How can a small protein grip a helix whose oily face is bordered by charges? That is the problem posed by this GGDEF domain-containing protein from Hyphomicrobiales. The site offers tyrosine, leucine and isoleucine beside an exposed glycine, with acids and arginine nearby.

Target sequence: MRFQAVTDPLTGLFNRWKFDDSLVGEMARSARYGTPLSLVLYDVDHFKQVNDIHGHQAGDDVLVQLSQVVSDGIRKSDLLARWGGEEFVILTPGSSGPKTYQAALKLSQSIAQATFADVGRVTCSFGVAEHVEGDTAESLMARADGALYLAKINGRNRVEIATLPNAGRATSVA

Starting binder: QLSPEESRRNAEEAKRAAKAKLRERGIRVGGPLSPADRAALVEAFFEELRGDRRFIRQLETAEEFERFLRED

Structure prediction before any mutation:
């Protein structure tokens, strides 16, 4: 029998493996039932600076406290995972891009208003993408990734949402 | 598996492909971009990059990343 860890030992969140597995399942459910599915990718603004100024223990404490703030602000049906060092992902089954964007705005505000011990204020940048028919996990993640980087170049501490990729759909006339 | 040099080449190729895609849409990519066109360029770039973020992670500031995208 093979053991597969599903949680990140620092934060207690699900790890990347659990997220990847869950994403496949939720995309299949969305396709089967026609229900919306969205994804949020976010990371800690200036995290290297936090570590450089306050030390790595303070950086770890930020990640732990951040994880608690976000966990408290999402639905039980949402999945929150640590994607990488300071990068996190939220899967929002049953939620459209606009609804997930609004949820991410509330998370952004909660994080910005929290006081992180020994560090003070911390912010995050967020990228939101809505799953569309024909997506792979890679294409959905790529749209969220692009939105995240757009948030960074537009000044950080903000949420961006990716445009939907279906250019062939009917367009409104101005 | 990819060397640093390969990751940089992948990012440069993704940039060229993204710019070509925008030009096909009639967007001029050789000068300053509107906020909407910049967003479209970033979106197309990540679509073409296909998850190989290693090179762009080495760009420490948003200004460095934006400069990378704009320059040939």
């Amino acid at each position: 029998m093979r053991f597969q860890a599903v949680t990140d030992p620092l934060t207690g969140l699900f790890n990347r493996w659990k997220f990847d597995d869950s994403l496949v399942g939720e995309m299949a459910r969305s396709a089967r039932y026609g229900t919306p599915l969205s994804l949020v990718l976010y990371d800690v603004d200036h995290f290297k600076q936090v570590n450089d100024i306050h030390g790595h223990q303070a950086g770890d404490d930020v990640l732990v406290q951040l994880s608690q703030v976000v966990s408290d602000g999402i639905r039980k049906s949402d999945l929150l995972a640590r994607w990488g060092g300071e990068e996190f992902v939220i899967l929002t089954p049953g939620s459209s891009g606009p609804k997930t964007y609004q949820a991410a705005l509330k998370l952004s505000q909660s994080i910005a208003q929290a006081t992180f011990a020994d560090v003070g204020r911390v912010t995050c940048s967020f990228g939101v993408a809505e799953h569309v028919e024909g997506d792979t996990a890679e294409s959905l993640m790529a749209r969220a990734d692009g939105a995240l980087y757009l948030a960074k170049i537009n000044g950080r501490n903000r949420v961006e949402i990716a445009t939907l990729p279906n250019a062939g759909r009917a367009t409104s006339v101005a | 598996q990819l060397s640093p040099e390969e990751s940089r080449r992948n990012a440069e190729e993704a940039k060229r492909a993204a710019k070509a895609k925008l030009r096909e849409r009639g967007i001029r990519v050789g000068g300053p971009l509107s906020p909407a066109d910049r967003a479209a360029l970033v979106e197309a770039f990540f679509e073409e990059l296909r998850g190989d973020r290693r090179f762009i992670r080495q760009l420490e500031t948003a200004e460095e990343f934006e400069r990378f995208l704009r320059e040939d």

Every structure here is a model, and every binding outcome is a prediction drawn from those models. The binder has 72 residues, so all higher numbers belong to the target.

## Arginine 38

What does R38L do in the binder's second helix? It is predicted to be harmless, and the start remains the running best. Arginine lies against target I153 and hydrogen-bonds to N154, whereas leucine rests on L150. The exchange appears roughly even.

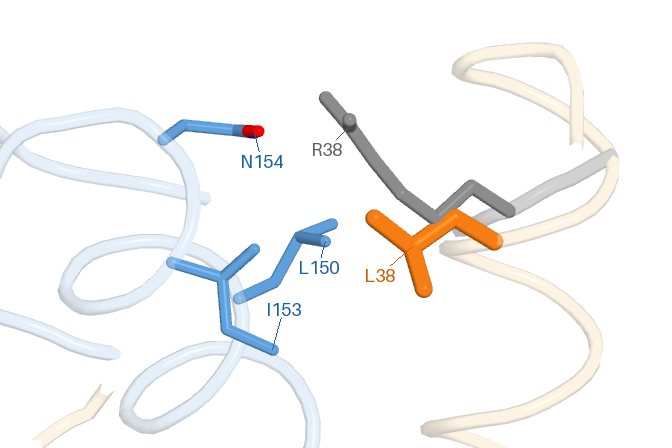
R38L near L150, I153 and N154, with the old side chain gray, the new one orange and target residues blue. Here and below, any dashes link polar atoms that lie close in one sampled model; only those that persist from model to model count as bonds in the text.

## Glutamate 47

How does E47L fare further along that helix? The calculation disfavors it. Leucine reaches target E138 and A142 where glutamate had no lasting partner, and E43 meets R143. However, R38 and A39 lose their hold on I153, N154 and L150, which may outweigh those gains.

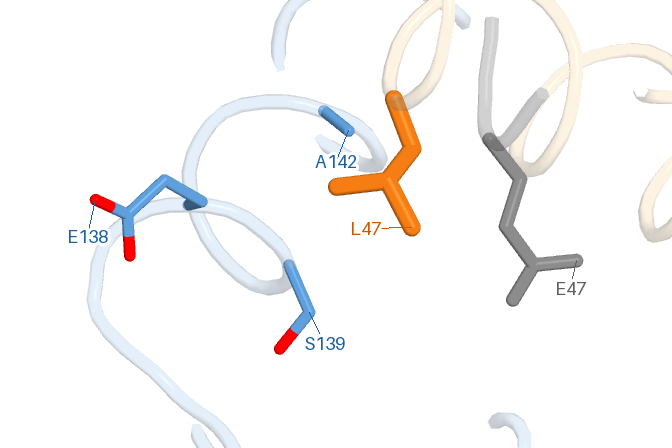
E47L near target E138, S139 and A142.

## Positions 7, 43 and 56

What follows from combining S7H, E43Q and I56V? The mutant is predicted to boost binding and becomes the running best. Position 7 stays off the target. Q43 keeps the hydrogen bond to T163 and adds contact with R143, while the smaller V56 only grazes Y149. Binder R50 also meets E138. No single substitution can be credited.

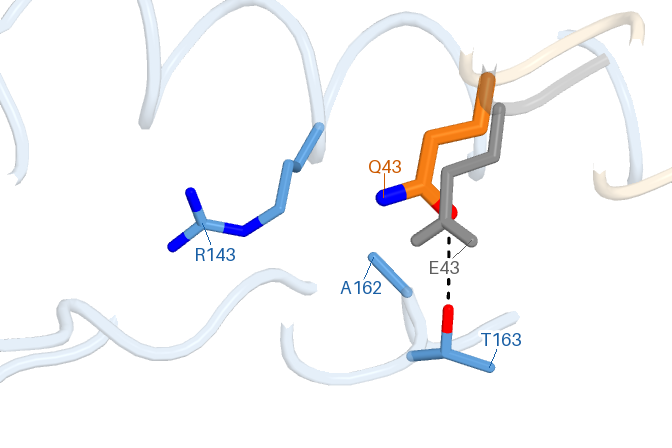
E43Q near target R143, A162 and T163.

## Positions 38, 50 and 56

What about R38E, R50F and V56L together? The predicted effect is strongly negative, and no reliable binding arrangement emerges. The arginines that met target I153, N154 and E138 are gone, and position 56 grows beside Y149. Any of these could be responsible.

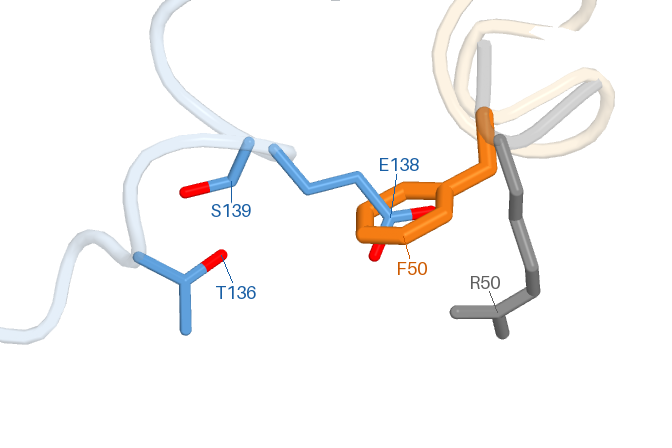
R50F near target T136, E138 and S139, with the mutant laid onto the earlier pose.

## Phenylalanine 46

What happens with F46N in the second helix? It is predicted to be very harmful, leaving the binder's placement uncertain. Phenylalanine covers target D145, G146 and Y149. Glycine has no side chain, so it leaves room for a broad ring that small, polar asparagine probably cannot replace.

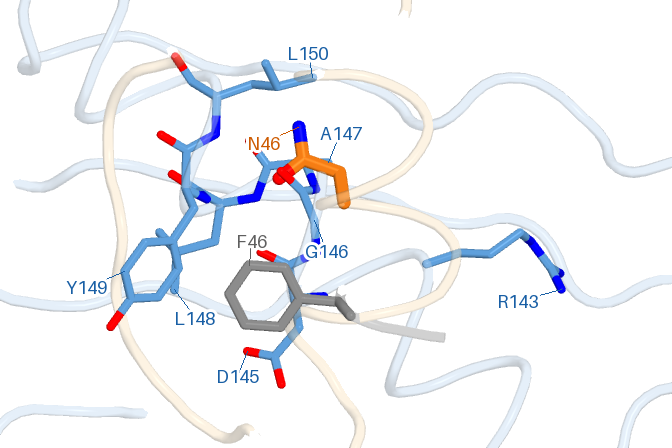
F46N near target D145, G146, Y149 and L150, with the mutant laid onto the earlier pose.

## Positions 38 and 62

How does R38L fare alongside A62K? The pair is favored by the calculation and carried forward. L38 again trades target I153 and N154 for L150, and K62, in the fourth helix, touches I153 as alanine did. Binder loop residues L59 and E60 gain backbone hydrogen bonds to Y149 and R156. R38L alone was neutral on the starting binder, which hints at a role for lysine without isolating it.

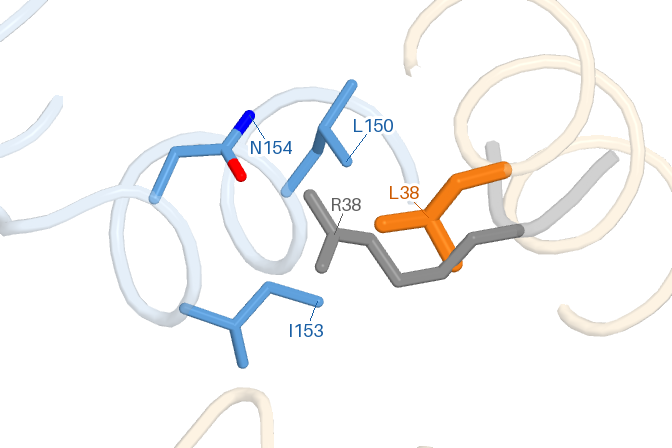
R38L near target L150, I153 and N154.

## Phenylalanine 65

What does F65M do in the fourth helix? It is predicted to diminish binding sharply. Methionine keeps target Y149 and adds K152 and I153, but binder V56 loses Y149. A rigid ring may organize the packing around the tyrosine better than a flexible chain that touches more residues.

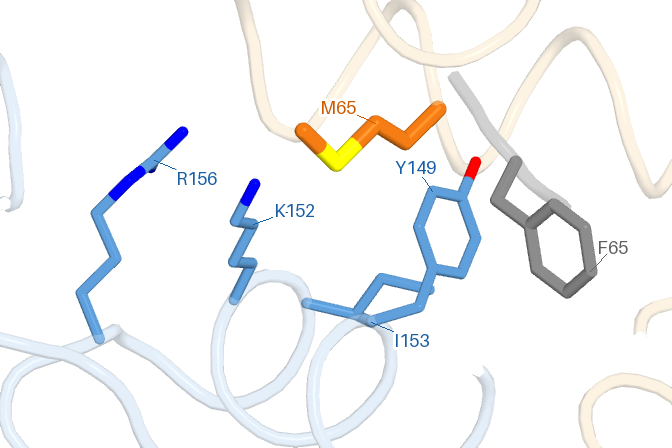
F65M near target Y149, K152, I153 and R156.

## Positions 46 and 65

How do F46I and F65L fare as a pair? The calculation strongly disfavors them and finds no dependable pose. Both positions stay hydrophobic, but both rings against target Y149 disappear. This suggests that shape matters as well as oiliness.

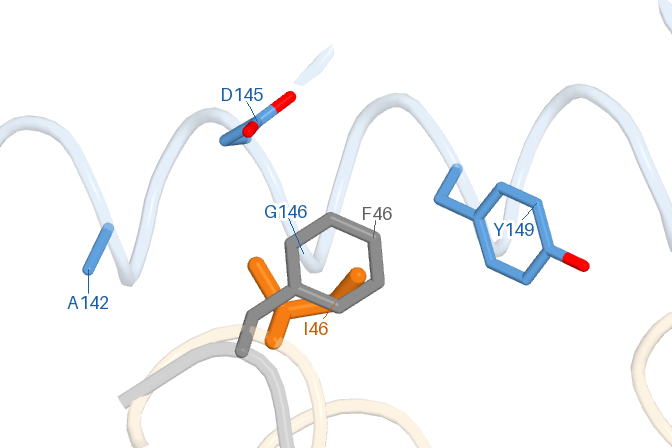
F46I near target A142, D145, G146 and Y149, with the mutant laid onto the earlier pose.

## Glutamate 60

What comes of E60Q in the loop before the fourth helix? The predicted effect is strongly negative. The backbone hydrogen bond to target R156 fades to a glancing contact, V56 and L59 lose Y149, and F65 gains I153. Removing a negative charge near arginine may unsettle the loop.

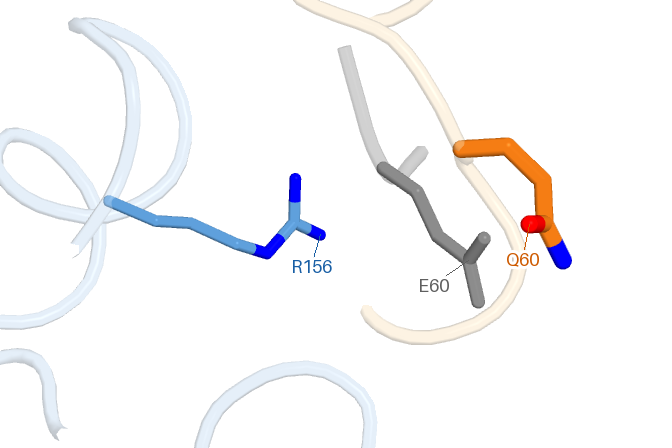
E60Q near target R156.

## Valine 56

What if V56I restores the third helix's original residue? It is predicted to be very harmful. Both side chains lie against target Y149, but L59 loses its backbone hydrogen bond to that tyrosine and F65 gains I153. The extra carbon, accommodated in the starting binder, may now displace the neighboring loop.

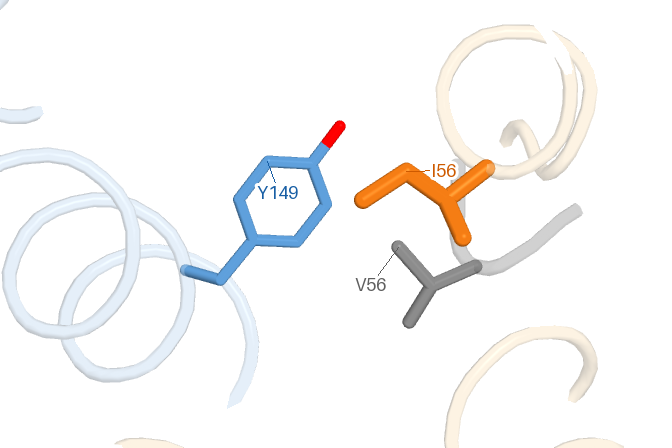
V56I near target Y149.

## Arginine 25

What does R25M do in the first helix? It is predicted to be helpful and joins the running best. Arginine had no stable target contact, methionine merely brushes R169, and E60 loses its hydrogen bond to R156. Less repulsion between arginines is possible, but the contacts do not explain the gain.

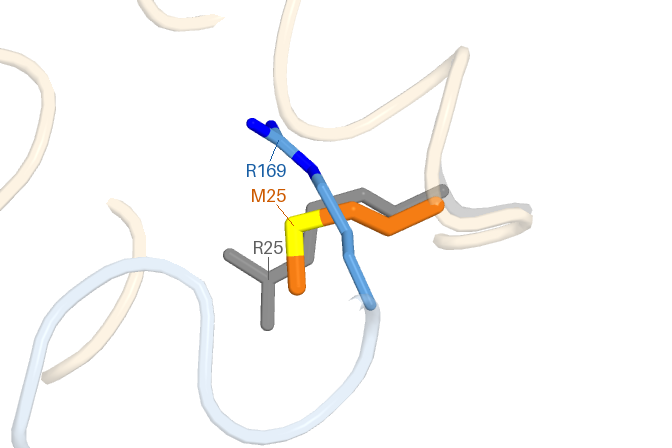
R25M near target R169.

## Positions 59 and 65

How does the mutant with L59V and F65L fare? Predicted binding falls steeply. V59 preserves the backbone hydrogen bond to target Y149, while L65 leaves the tyrosine for I153. Losing the ring is a plausible cause, as with F65M, though valine may contribute.

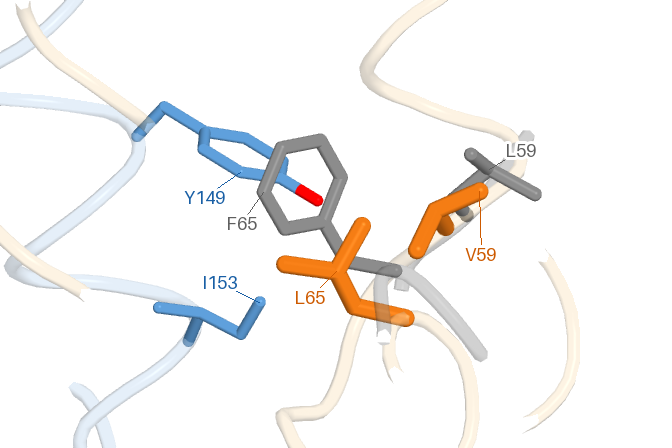
F65L and L59V near target Y149 and I153.

## Positions 39, 46 and 65

What results from A39V, F46M and F65Y? The calculation strongly disfavors the trio and cannot place it confidently. Alanine only skimmed target L150, whereas both phenylalanines pressed on Y149. Losing the ring at 46 is a reasonable suspect, but the added bulk at 39 and hydroxyl at 65 are not tested separately.

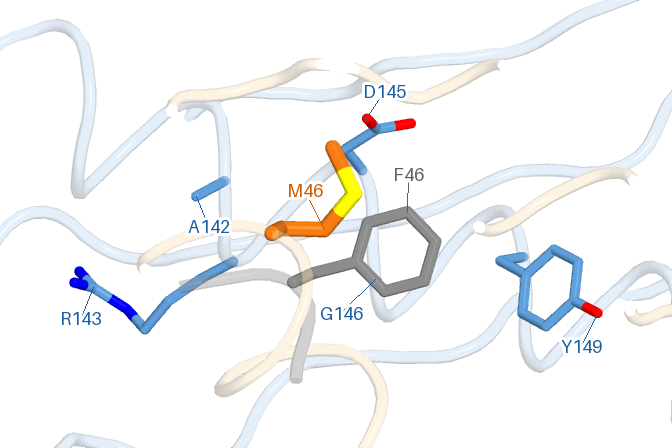
F46M near target D145, G146 and Y149, with the mutant laid onto the earlier pose.

## Positions 21 and 38

What do K21E and L38M do together? They are predicted to diminish binding greatly. E21, in the first helix, gains a salt bridge to target R169, and Q43 settles against T163, but M38 gives up leucine's contact with L150. An outlying ion pair may be poor compensation for hydrophobic packing.

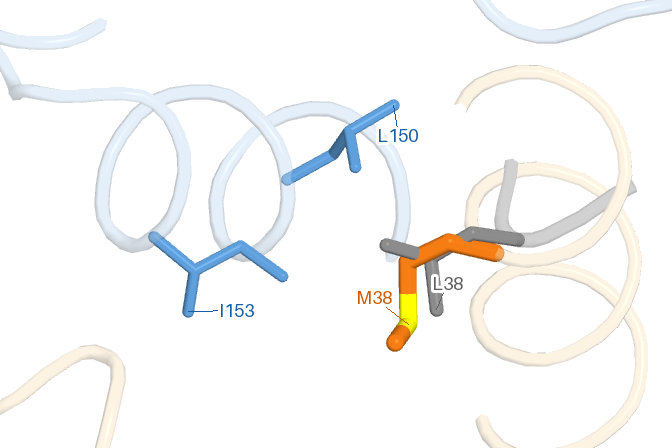
L38M near target L150 and I153.

## Positions 59 and 60

How does the loop respond to L59Y and E60K? The predicted effect is severely negative, with no trustworthy pose. L59 had bonded to target Y149 through its backbone, and E60 lay lightly against I153 and R156. Tyrosine may crowd the loop, or lysine may repel the arginine.

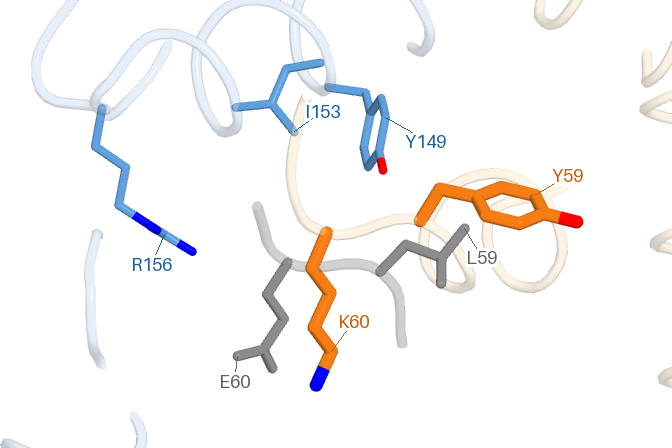
E60K and L59Y near target Y149, I153 and R156, with the mutant laid onto the earlier pose.

## Position 47 in a new setting

What does E47L do on the present running best? It is predicted to be very harmful. Glutamate now rests against target R143, while leucine again goes to E138 and A142. The binder shifts: A39 gains G146 and L150, V42 trades L150 for D145, and Q43 loses its hydrogen bonds to T163. Both attempts suggest that leucine here disturbs the rest of the helix.

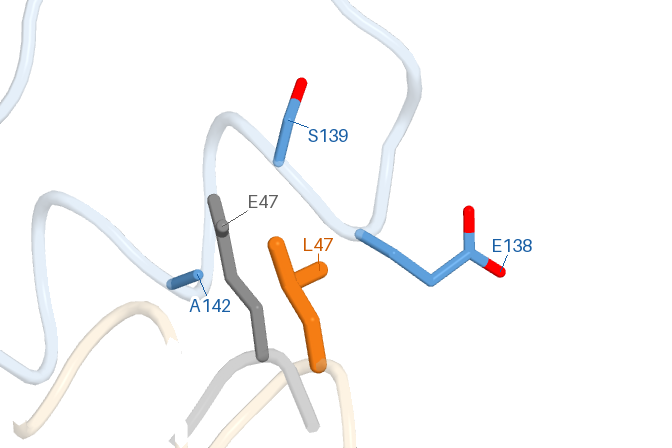
E47L near target E138, S139 and A142, with the old binder laid onto the new pose.

## Positions 43 and 46

What about Q43D with F46M? The pair is heavily disfavored by the calculation, and no convincing pose forms. Aspartate may be too short to reproduce glutamine's hydrogen bonds to target T163, and methionine lacks the flat face that covered G146. Their effects cannot be separated.

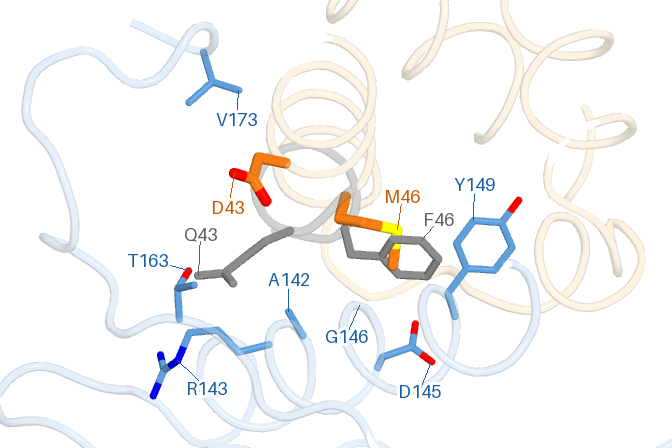
F46M and Q43D near target R143, D145, G146, Y149 and T163.

## Leucine 41

What does L41A do in the binder's second helix? It is predicted to boost binding and is kept. Neither side chain holds any target contact, yet L38 gains I153 and V42 gains Y149. The effect appears indirect, perhaps letting the helix settle closer.

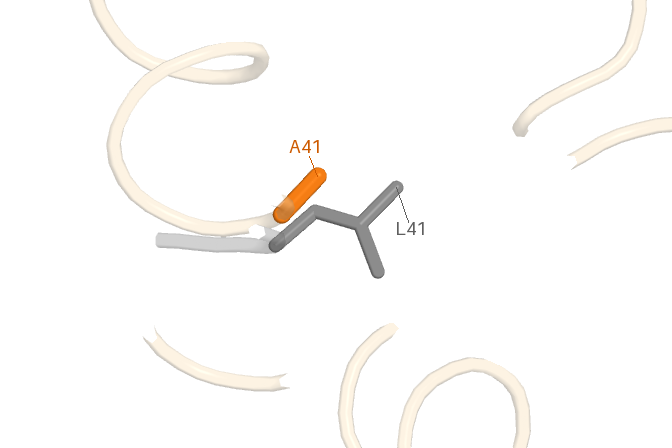
Binder substitution L41A, with no target residue close enough to be drawn.

## What the target wants

The best design overall carries S7H, R25M, R38L, L41A, E43Q, I56V and A62K. It has a confidently modeled interface and is predicted to bind far better than the start.

Final binder: QLSPEEHRRNAEEAKRAAKAKLREMGIRVGGPLSPADLAAAVQAFFEELRGDRRFVRQLETKEEFERFLRED

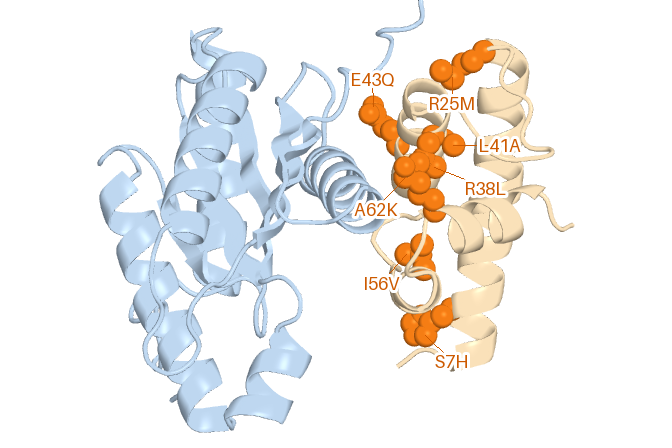
The final complex, with the target pale blue, the binder pale orange and side chains that differ from the start as orange spheres.

The predictions favor a close hydrophobic fit around target G146, Y149, L150 and I153. That means phenylalanine at binder positions 46 and 65, compact valine at 56, and L38 and V42 along the target helix, with small alanine at neighboring 41.

Around this core, the favored design uses complementary polar groups. Q43 hydrogen-bonds to T163, E47 lies against R143, and the backbone of L59 bonds to Y149. Arginines meet the target's acids: R50 pairs with E138, R53 with E87 and D145, and R57 with E87, although the last two arginines are never varied.

The predictions argue against replacing either phenylalanine, enlarging V56, putting leucine at 47 or removing the charge at 60. They also caution against adding a contact at the expense of the packing already in place.